Mutating a helical minibinder against a MarR family regulator

The target was a MarR family transcriptional regulator from Pseudomonadota. Its binding site ran from a set of strands, across a helix carrying acidic side chains, to a largely hydrophobic pocket lined by helices and loops.

Target sequence: MKPPQKGFLLITLNQSPSLWDFELIQRAMVEYELQGHYWINHFSIALDELASAGLINRIGYRLDDGEAIAKDRLLFEFALSDFGRQRMLDTGLLDGVTTND

Starting binder sequence: MSKKELEKIIKKRDKHANKYAKKVEKLGKVIEKLAKKAKSEKQAKKIKKRQYNALFLAIIYGGLNITEDDLKKIFEEVLKE

In silico complex, binder last:
Amino acid sequence: MKPPQKGFLLITLNQSPSLWDFELIQRAMVEYELQGHYWINHFSIALDELASAGLINRIGYRLDDGEAIAKDRLLFEFALSDFGRQRMLDTGLLDGVTTND
Amino acid sequence: MSKKELEKIIKKRDKHANKYAKKVEKLGKVIEKLAKKAKSEKQAKKIKKRQYNALFLAIIYGGLNITEDDLKKIFEEVLKE
Repeated sequence: MKPPQKGFLLITLNQSPSLWDFELIQRAMVEYELQGHYWINHFSIALDELASAGLINRIGYRLDDGEAIAKDRLLFEFALSDFGRQRMLDTGLLDGVTTND
Repeated sequence: MSKKELEKIIKKRDKHANKYAKKVEKLGKVIEKLAKKAKSEKQAKKIKKRQYNALFLAIIYGGLNITEDDLKKIFEEVLKE
């Protein structure tokens, strides 16, 4: 059973010290079998909402040279915050340690 | 890109997310306010943990459909324990 979309983003980010938004978006679009700019923006907005709620942190940014999503698009690098990790632990979202399999 | 252009792009992008953030912040303020009415610091921590967990689940399942009344019910439930 697939997690909710924001839960997937958090689980994915927990597996690395950090990930760029385009990496998270690509993995989410593959996971949910979605395509197109609508869904790229959908997941980009979801990441911004998670960051605004303090669950993930923007730890880097750069302009896209055209190889990630679109030339001159502002890209963000994210890391899971301590608050976010604790919420995942306390609610059992990290009981999805099945991601290790 | 100039620094001014970068700041403008970030501000516009965050404008959408800021409406979401304000709703979450309001609920967080309710959580902190209710926790101050706890009988002990230990009870306050227990209340906040349950309330922030409920808020977190509302965020990740979409809709952000948790209300101040839901937070108050959690507060009352912990007080009875």

The 81-residue binder used two helices to cover this site. Helix 1 lay along target L74, F76, D48 and E49, while helix 2 faced the pocket around target L10, L55 and M88 and its rim at D90 and T91. All structures and changes in binding described here came from computation, not experiment. Each design was made from the best one so far, called the template.

The first design combined I59K/Y61I in helix 2, where I59 had packed against target L55 and Y61 against target P4. It was predicted to bind far worse than the starting binder. It could not be placed reliably, so there were no new contacts to inspect. A charge beside a leucine and the loss of a ring against a proline were both plausible costs.

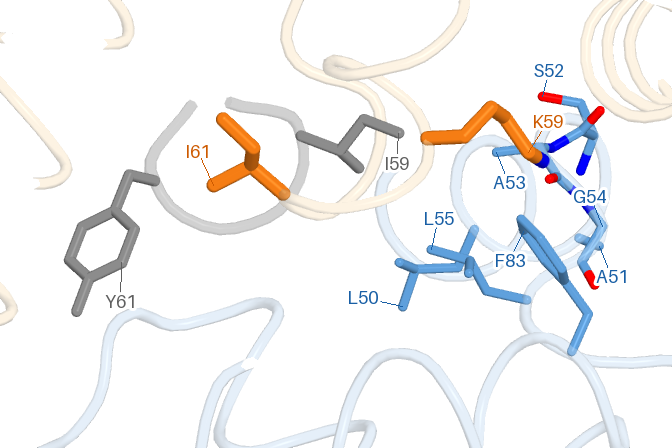
I59K/Y61I laid onto the template's pose near target L55 and F83, with old side chains gray, new ones orange and target residues blue. These views use one predicted model apiece and draw its polar contacts as dashes; the text follows the consensus of the predictions, so the two can differ.

Y52H/F56H replaced two aromatic residues of helix 2. Y52 had rested on target F83 and R87, and F56 had sat among target L10, L55, R87, M88, T91 and L93. The pair underperformed badly in silico and gave no dependable pose. Histidine is smaller and more polar than phenylalanine, so it probably suited the pocket poorly, although Y52H may have contributed too.

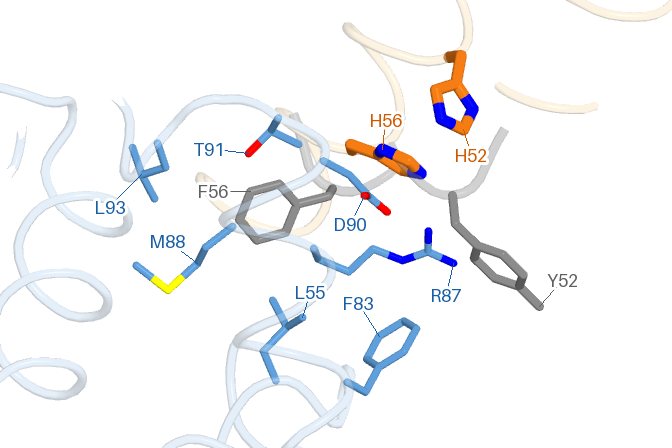
Y52H/F56H beside target L55, F83, R87 and M88.

M1L/F56V changed the binder's first residue, which had touched target L63, along with the phenylalanine in the pocket. Predicted binding was much worse, and the binder's position became uncertain. Valine is hydrophobic but short, and may have left the pocket underfilled. The effect of M1L could not be separated from this.

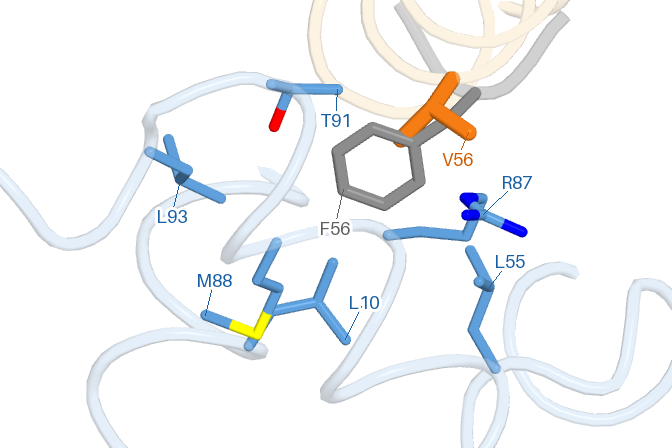
F56V among target L10, L55, M88 and L93.

N53E put an acid on helix 2 where asparagine had lain against target D90 and T91. The mutation was expected to hurt binding. E53 kept the contact with T91, but both it and binder K49 lost touch with D90. A longer, charged side chain likely fitted this rim poorly.

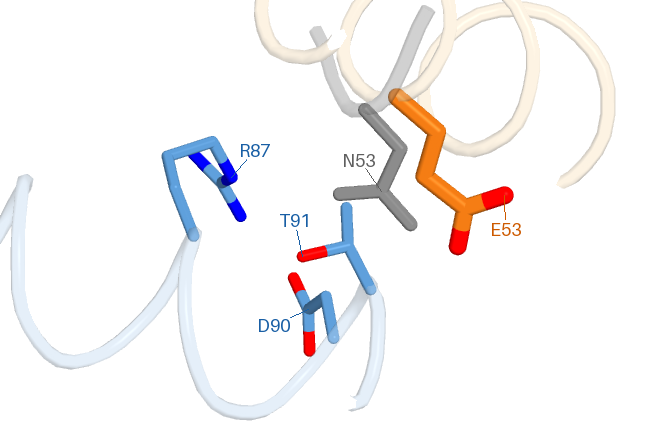
N53E near target R87, D90 and T91.

N53W/I60E changed the same asparagine together with I60, which had leaned on target P4 and K6. This design was predicted to impair binding severely, and no trustworthy arrangement of the complex emerged. Tryptophan may have crowded the rim, or glutamate may have brought a charge too close to the hydrophobic pocket.

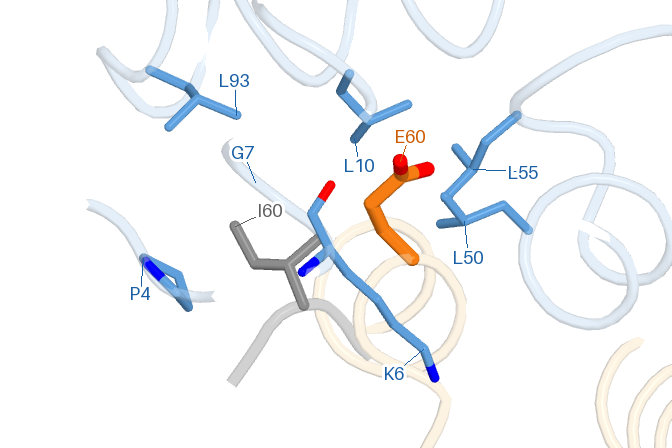
I60E laid onto the template's pose near target P4, K6, L10 and L93.

R13D reversed a charge on helix 1. R13 had formed salt bridges with target D21 and D48, hydrogen-bonded to S44 and the L74 backbone, and rested against F76. Predicted binding was about the same, and the starting binder remained the template. D13 made no lasting contact, and binder D14 lost its salt bridge to target R58. The contacts did not explain this tolerance, though R13 had also sat near the positive R58, and that repulsion, with the cost of shedding water, may have offset its bonds.

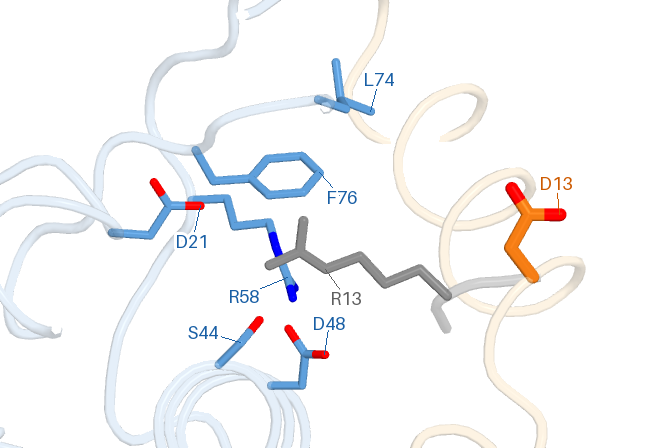
R13D beside target D21, S44, D48 and R58.

I9L/K49R made a conservative change in each helix. I9 had touched target L74, and K49 had lain against target D90. The design was predicted to bind better and became the template. R49 kept the contact with D90 and added a salt bridge to it, while L9 only grazed target L63 and L74, and binder A21 parted from target S52. Arginine's flat guanidinium group pairs well with a carboxylate, which offered one explanation, but neither mutation was tested alone.

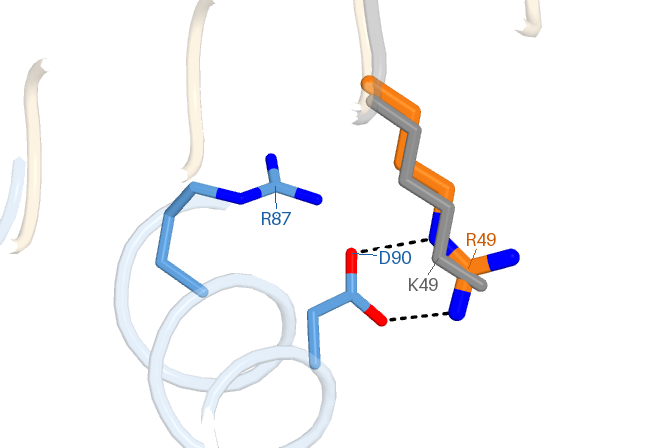
K49R next to target R87 and D90.

A17Q/K33R/I60V came next. In the template, A17 had touched target D48, K33 had made no regular contact, and I60 had met target P4, K6 and L93. The combination outperformed the template in silico, and all three mutations were carried forward. Q17 stayed against D48 and hydrogen-bonded to the backbone of target D48 and E49. R33 remained out of contact, and V60 touched only P4. Glutamine's amide can make bonds that alanine cannot, and valine may have sat more easily at the pocket's edge, but their shares in the gain were unknown.

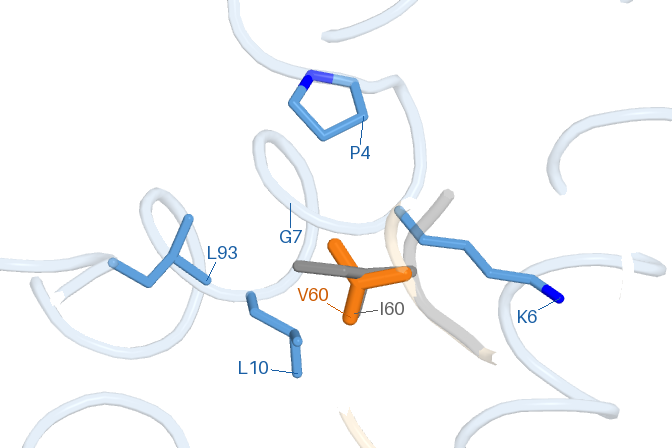
I60V near target P4, K6 and L93.

G28A added a methyl group at a helix 1 position with no persistent partner on the target. It made no appreciable difference to predicted binding and was not kept. A28 did not engage the target either. Elsewhere, binder L6 met target L63 and binder H16 left target I45. Alanine generally favors a helix more than glycine does, but no benefit showed here.

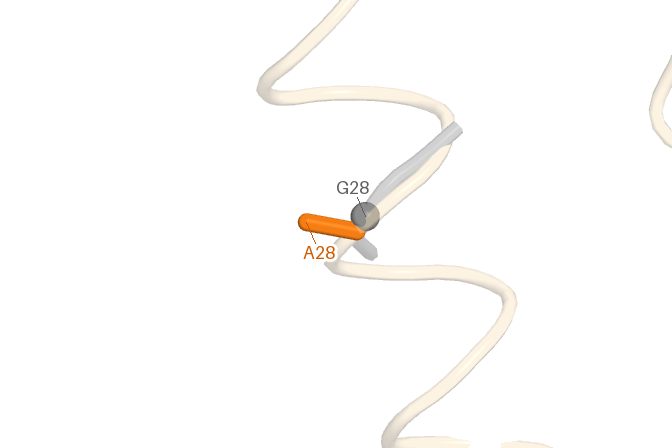
G28A, with no target residue close enough to be drawn.

F56W enlarged the ring that had been surrounded by target L10, L55, R87, M88, T91 and L93. On its own, this mutation was predicted to impair binding greatly, leaving the binder without a reliable placement. Tryptophan was probably too bulky for the pocket. Together with the designs containing histidine and valine here, this suggested a need for phenylalanine's size and shape as well as its hydrophobicity.

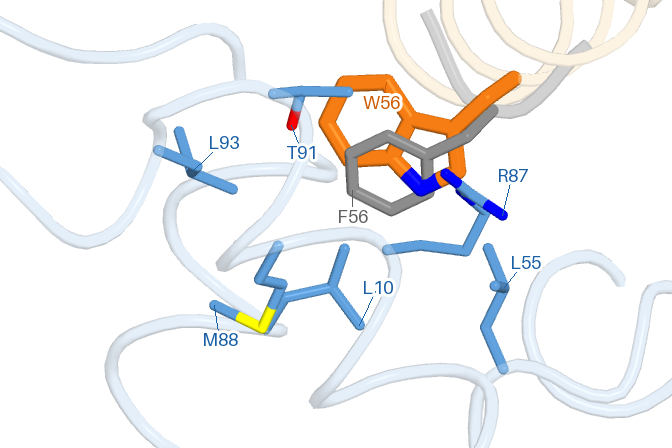
F56W among target L10, L55, M88, T91 and L93.

N53K placed a positive charge at the rim, where the template's N53 had hydrogen-bonded to target R87 and touched D90 and T91. The design underperformed by a wide margin in silico. K53 retained only the contact with T91 and formed no salt bridge with D90. Lysine cannot accept a hydrogen bond from arginine as asparagine can, and it may have been too long for the space.

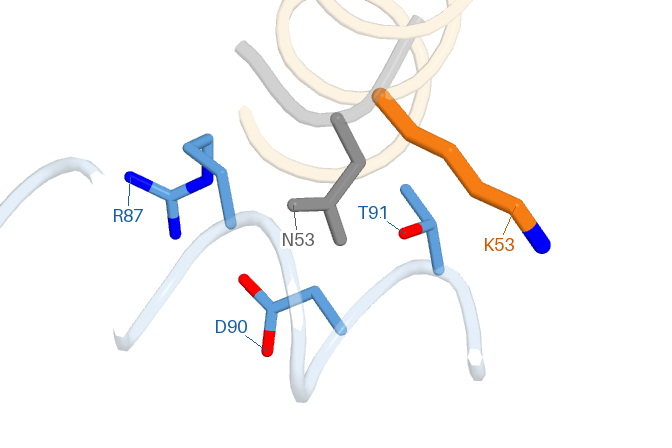
N53K beside target R87, D90 and T91.

N53E was then tried on the current template, replacing the same amide between target R87, D90 and T91. This time it was expected to hurt binding severely. E53 touched both D90 and T91, but its negative charge lay close to that of D90, and binder R49 lost its packing against that aspartate. Since both charges fared poorly, the position seemed to favor a short, neutral, polar side chain.

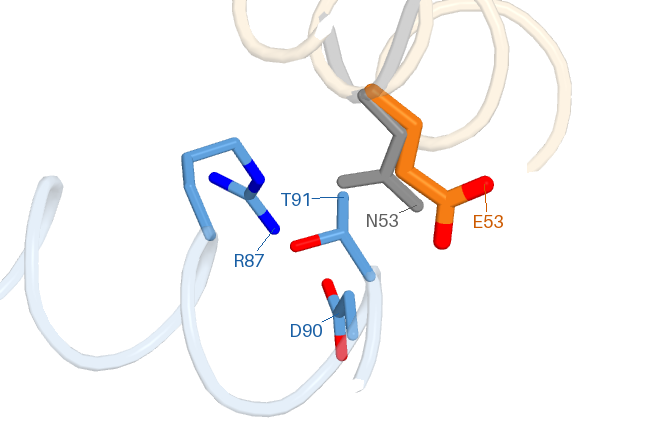
N53E with target R87, D90 and T91 around it.

I10V/L57F shrank one hydrophobic residue and enlarged another. I10 had rested on target L74 and F76, and L57 on target T91. The design was predicted to bind far worse. V10 touched target Y61 and L74 but no longer F76, and F57 found no stable partner. Binder Y20 also lost its hydrogen bond to target K6, and binder I59 left target L55. These scattered changes suggested a shift in how the binder sat, which either mutation could have caused.

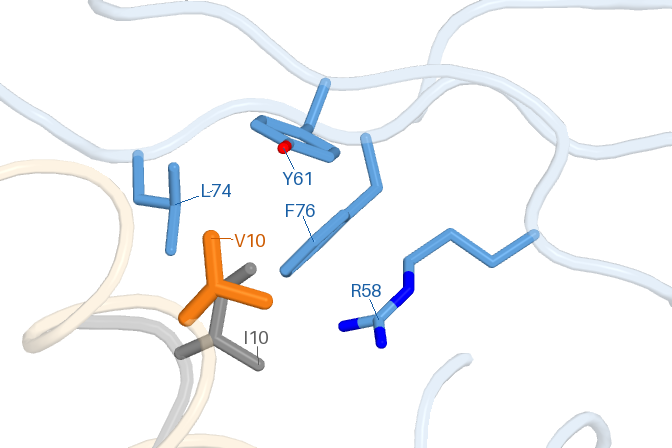
I10V near target R58, Y61, L74 and F76.

R13M/L57R removed the arginine that had bonded to target D21, S44 and D48, and introduced another where L57 had met target T91. Predicted binding became worse. M13 only brushed target R58 and F76, while R57 still lay against T91. The salt bridge from binder D14 to target R58 disappeared, as did the contact between binder I59 and target L55. Because R13D had been tolerated earlier, the charge at position 57 was a plausible cause, though it was not isolated.

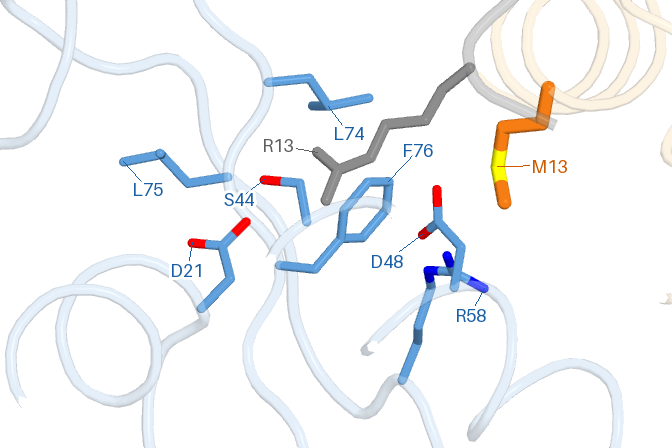
R13M beside target D21, D48, R58 and F76.

R13D/R49F replaced two arginines, R13 with its salt bridges to target D21 and D48, and R49 with its bridge to target D90. In silico, the pair greatly underperformed the template. D13 had no consistent contact, and F49 lay against D90 with no charge to offer it. Binder Y20 also lost its hydrogen bond to target K6. An aromatic ring may have been a poor neighbor for the aspartate, or losing salt bridges on both helices at once may have cost too much.

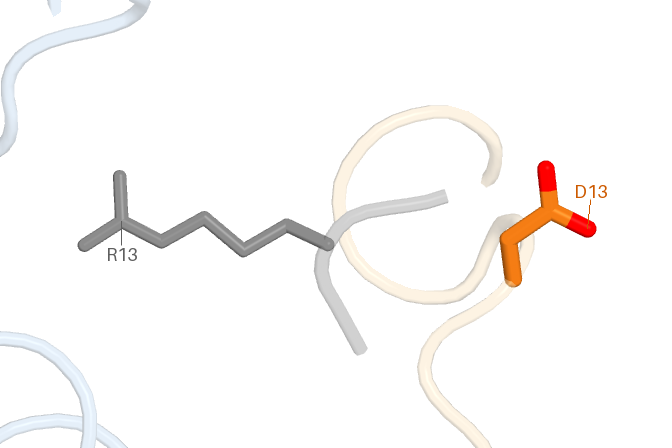
R13D with the template laid onto the new pose and no target residue close enough to be drawn.

M1G removed the side chain of the binder's first residue, which had touched target L63. The mutation was predicted to improve binding, and this design became the template. G1 did not hold on to the target, but binder L6 now packed against L63. Binder H16 left target I45, and binder Q17 lost its hydrogen bond to the backbone of target E49. A leucine held on a helix may have covered L63 more favorably than a methionine on a loose end. That contact had also appeared in designs that did not improve, however, so it was at most a partial explanation.

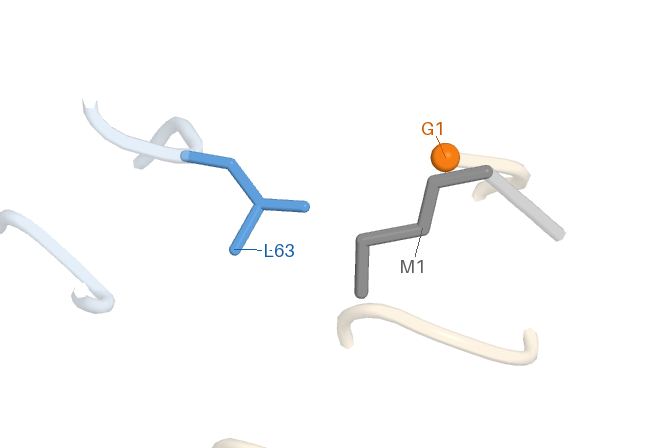
M1G next to target L63.

L9S/V24N/Y61P altered both helices. L9 had lightly touched target L63 and L74, V24 had sat on target A53, and Y61 had rested against target P4. The design was expected to bind much worse, and its position on the target was unresolved. Serine and asparagine put polar groups at hydrophobic contacts, and proline could have distorted helix 2, so any of the three might have been responsible.

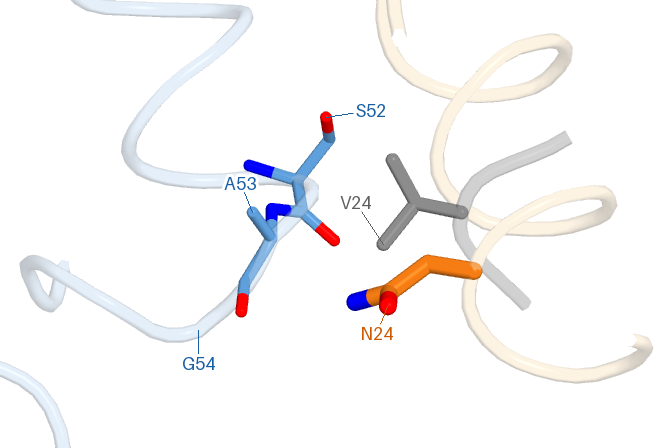
V24N laid onto the template's pose near target S52, A53 and G54.

R49T shortened the residue that had lain against target D90 and formed a salt bridge with it. Predicted binding was essentially unchanged, and the template was retained. T49 made only glancing contact with target R87 and D90. The salt bridge therefore seemed dispensable in this template, a reason for caution in attributing the earlier gain to K49R alone.

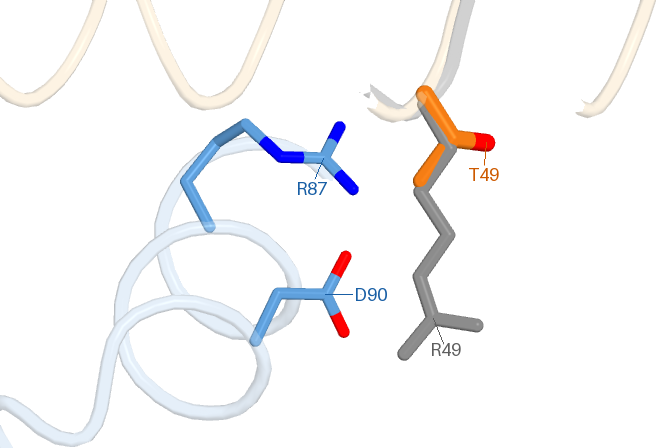
R49T beside target R87 and D90.

The best design overall carried M1G/I9L/A17Q/K33R/K49R/I60V. It was predicted to bind far better than the starting binder, and its interface was modelled with confidence.

Final binder sequence: GSKKELEKLIKKRDKHQNKYAKKVEKLGKVIERLAKKAKSEKQAKKIKRRQYNALFLAIVYGGLNITEDDLKKIFEEVLKE

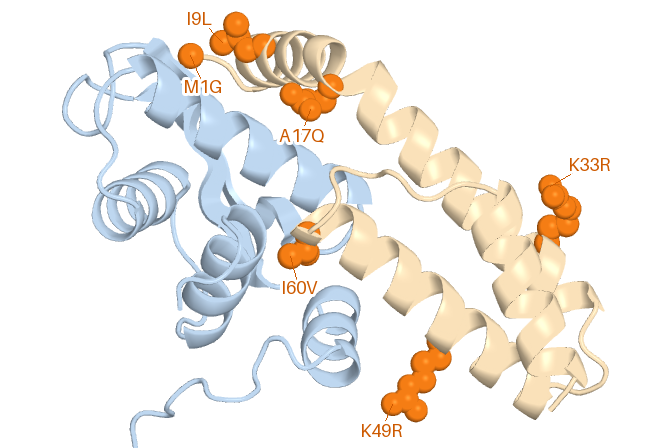
The whole final complex, with the target pale blue, the binder pale orange and the side chains that differ from the start as orange spheres.

Most clearly, the predictions favored phenylalanine at binder position 56, filling the pocket of target L10, L55, M88 and L93, and asparagine at position 53, hydrogen-bonding to target R87 and D90. Single mutations at both were costly. Around them, the best design used binder Y52 against target F83, L57 against target T91, I59 against target L55, and V60 and Y61 against target P4. On helix 1, the hydrophobic L6 and I10 covered the target's strands and V24 met target A53, while binder D14, Q17 and Y20 engaged target R58, D48 and K6, respectively. The case for these surrounding residues rested on combined mutations or on modelled contacts alone.

The predictions were more permissive at binder positions 13 and 49, where either arginine could be replaced by a small polar residue, aspartate at 13 or threonine at 49, with little change. At position 1 they preferred glycine to methionine. They disfavored a larger ring at 56 and a long, charged side chain at 53. With less certainty, they also argued against a smaller residue at 56, charges at 57, 59 and 60, polar residues or proline at the hydrophobic contacts, and removing the arginines at 13 and 49 together.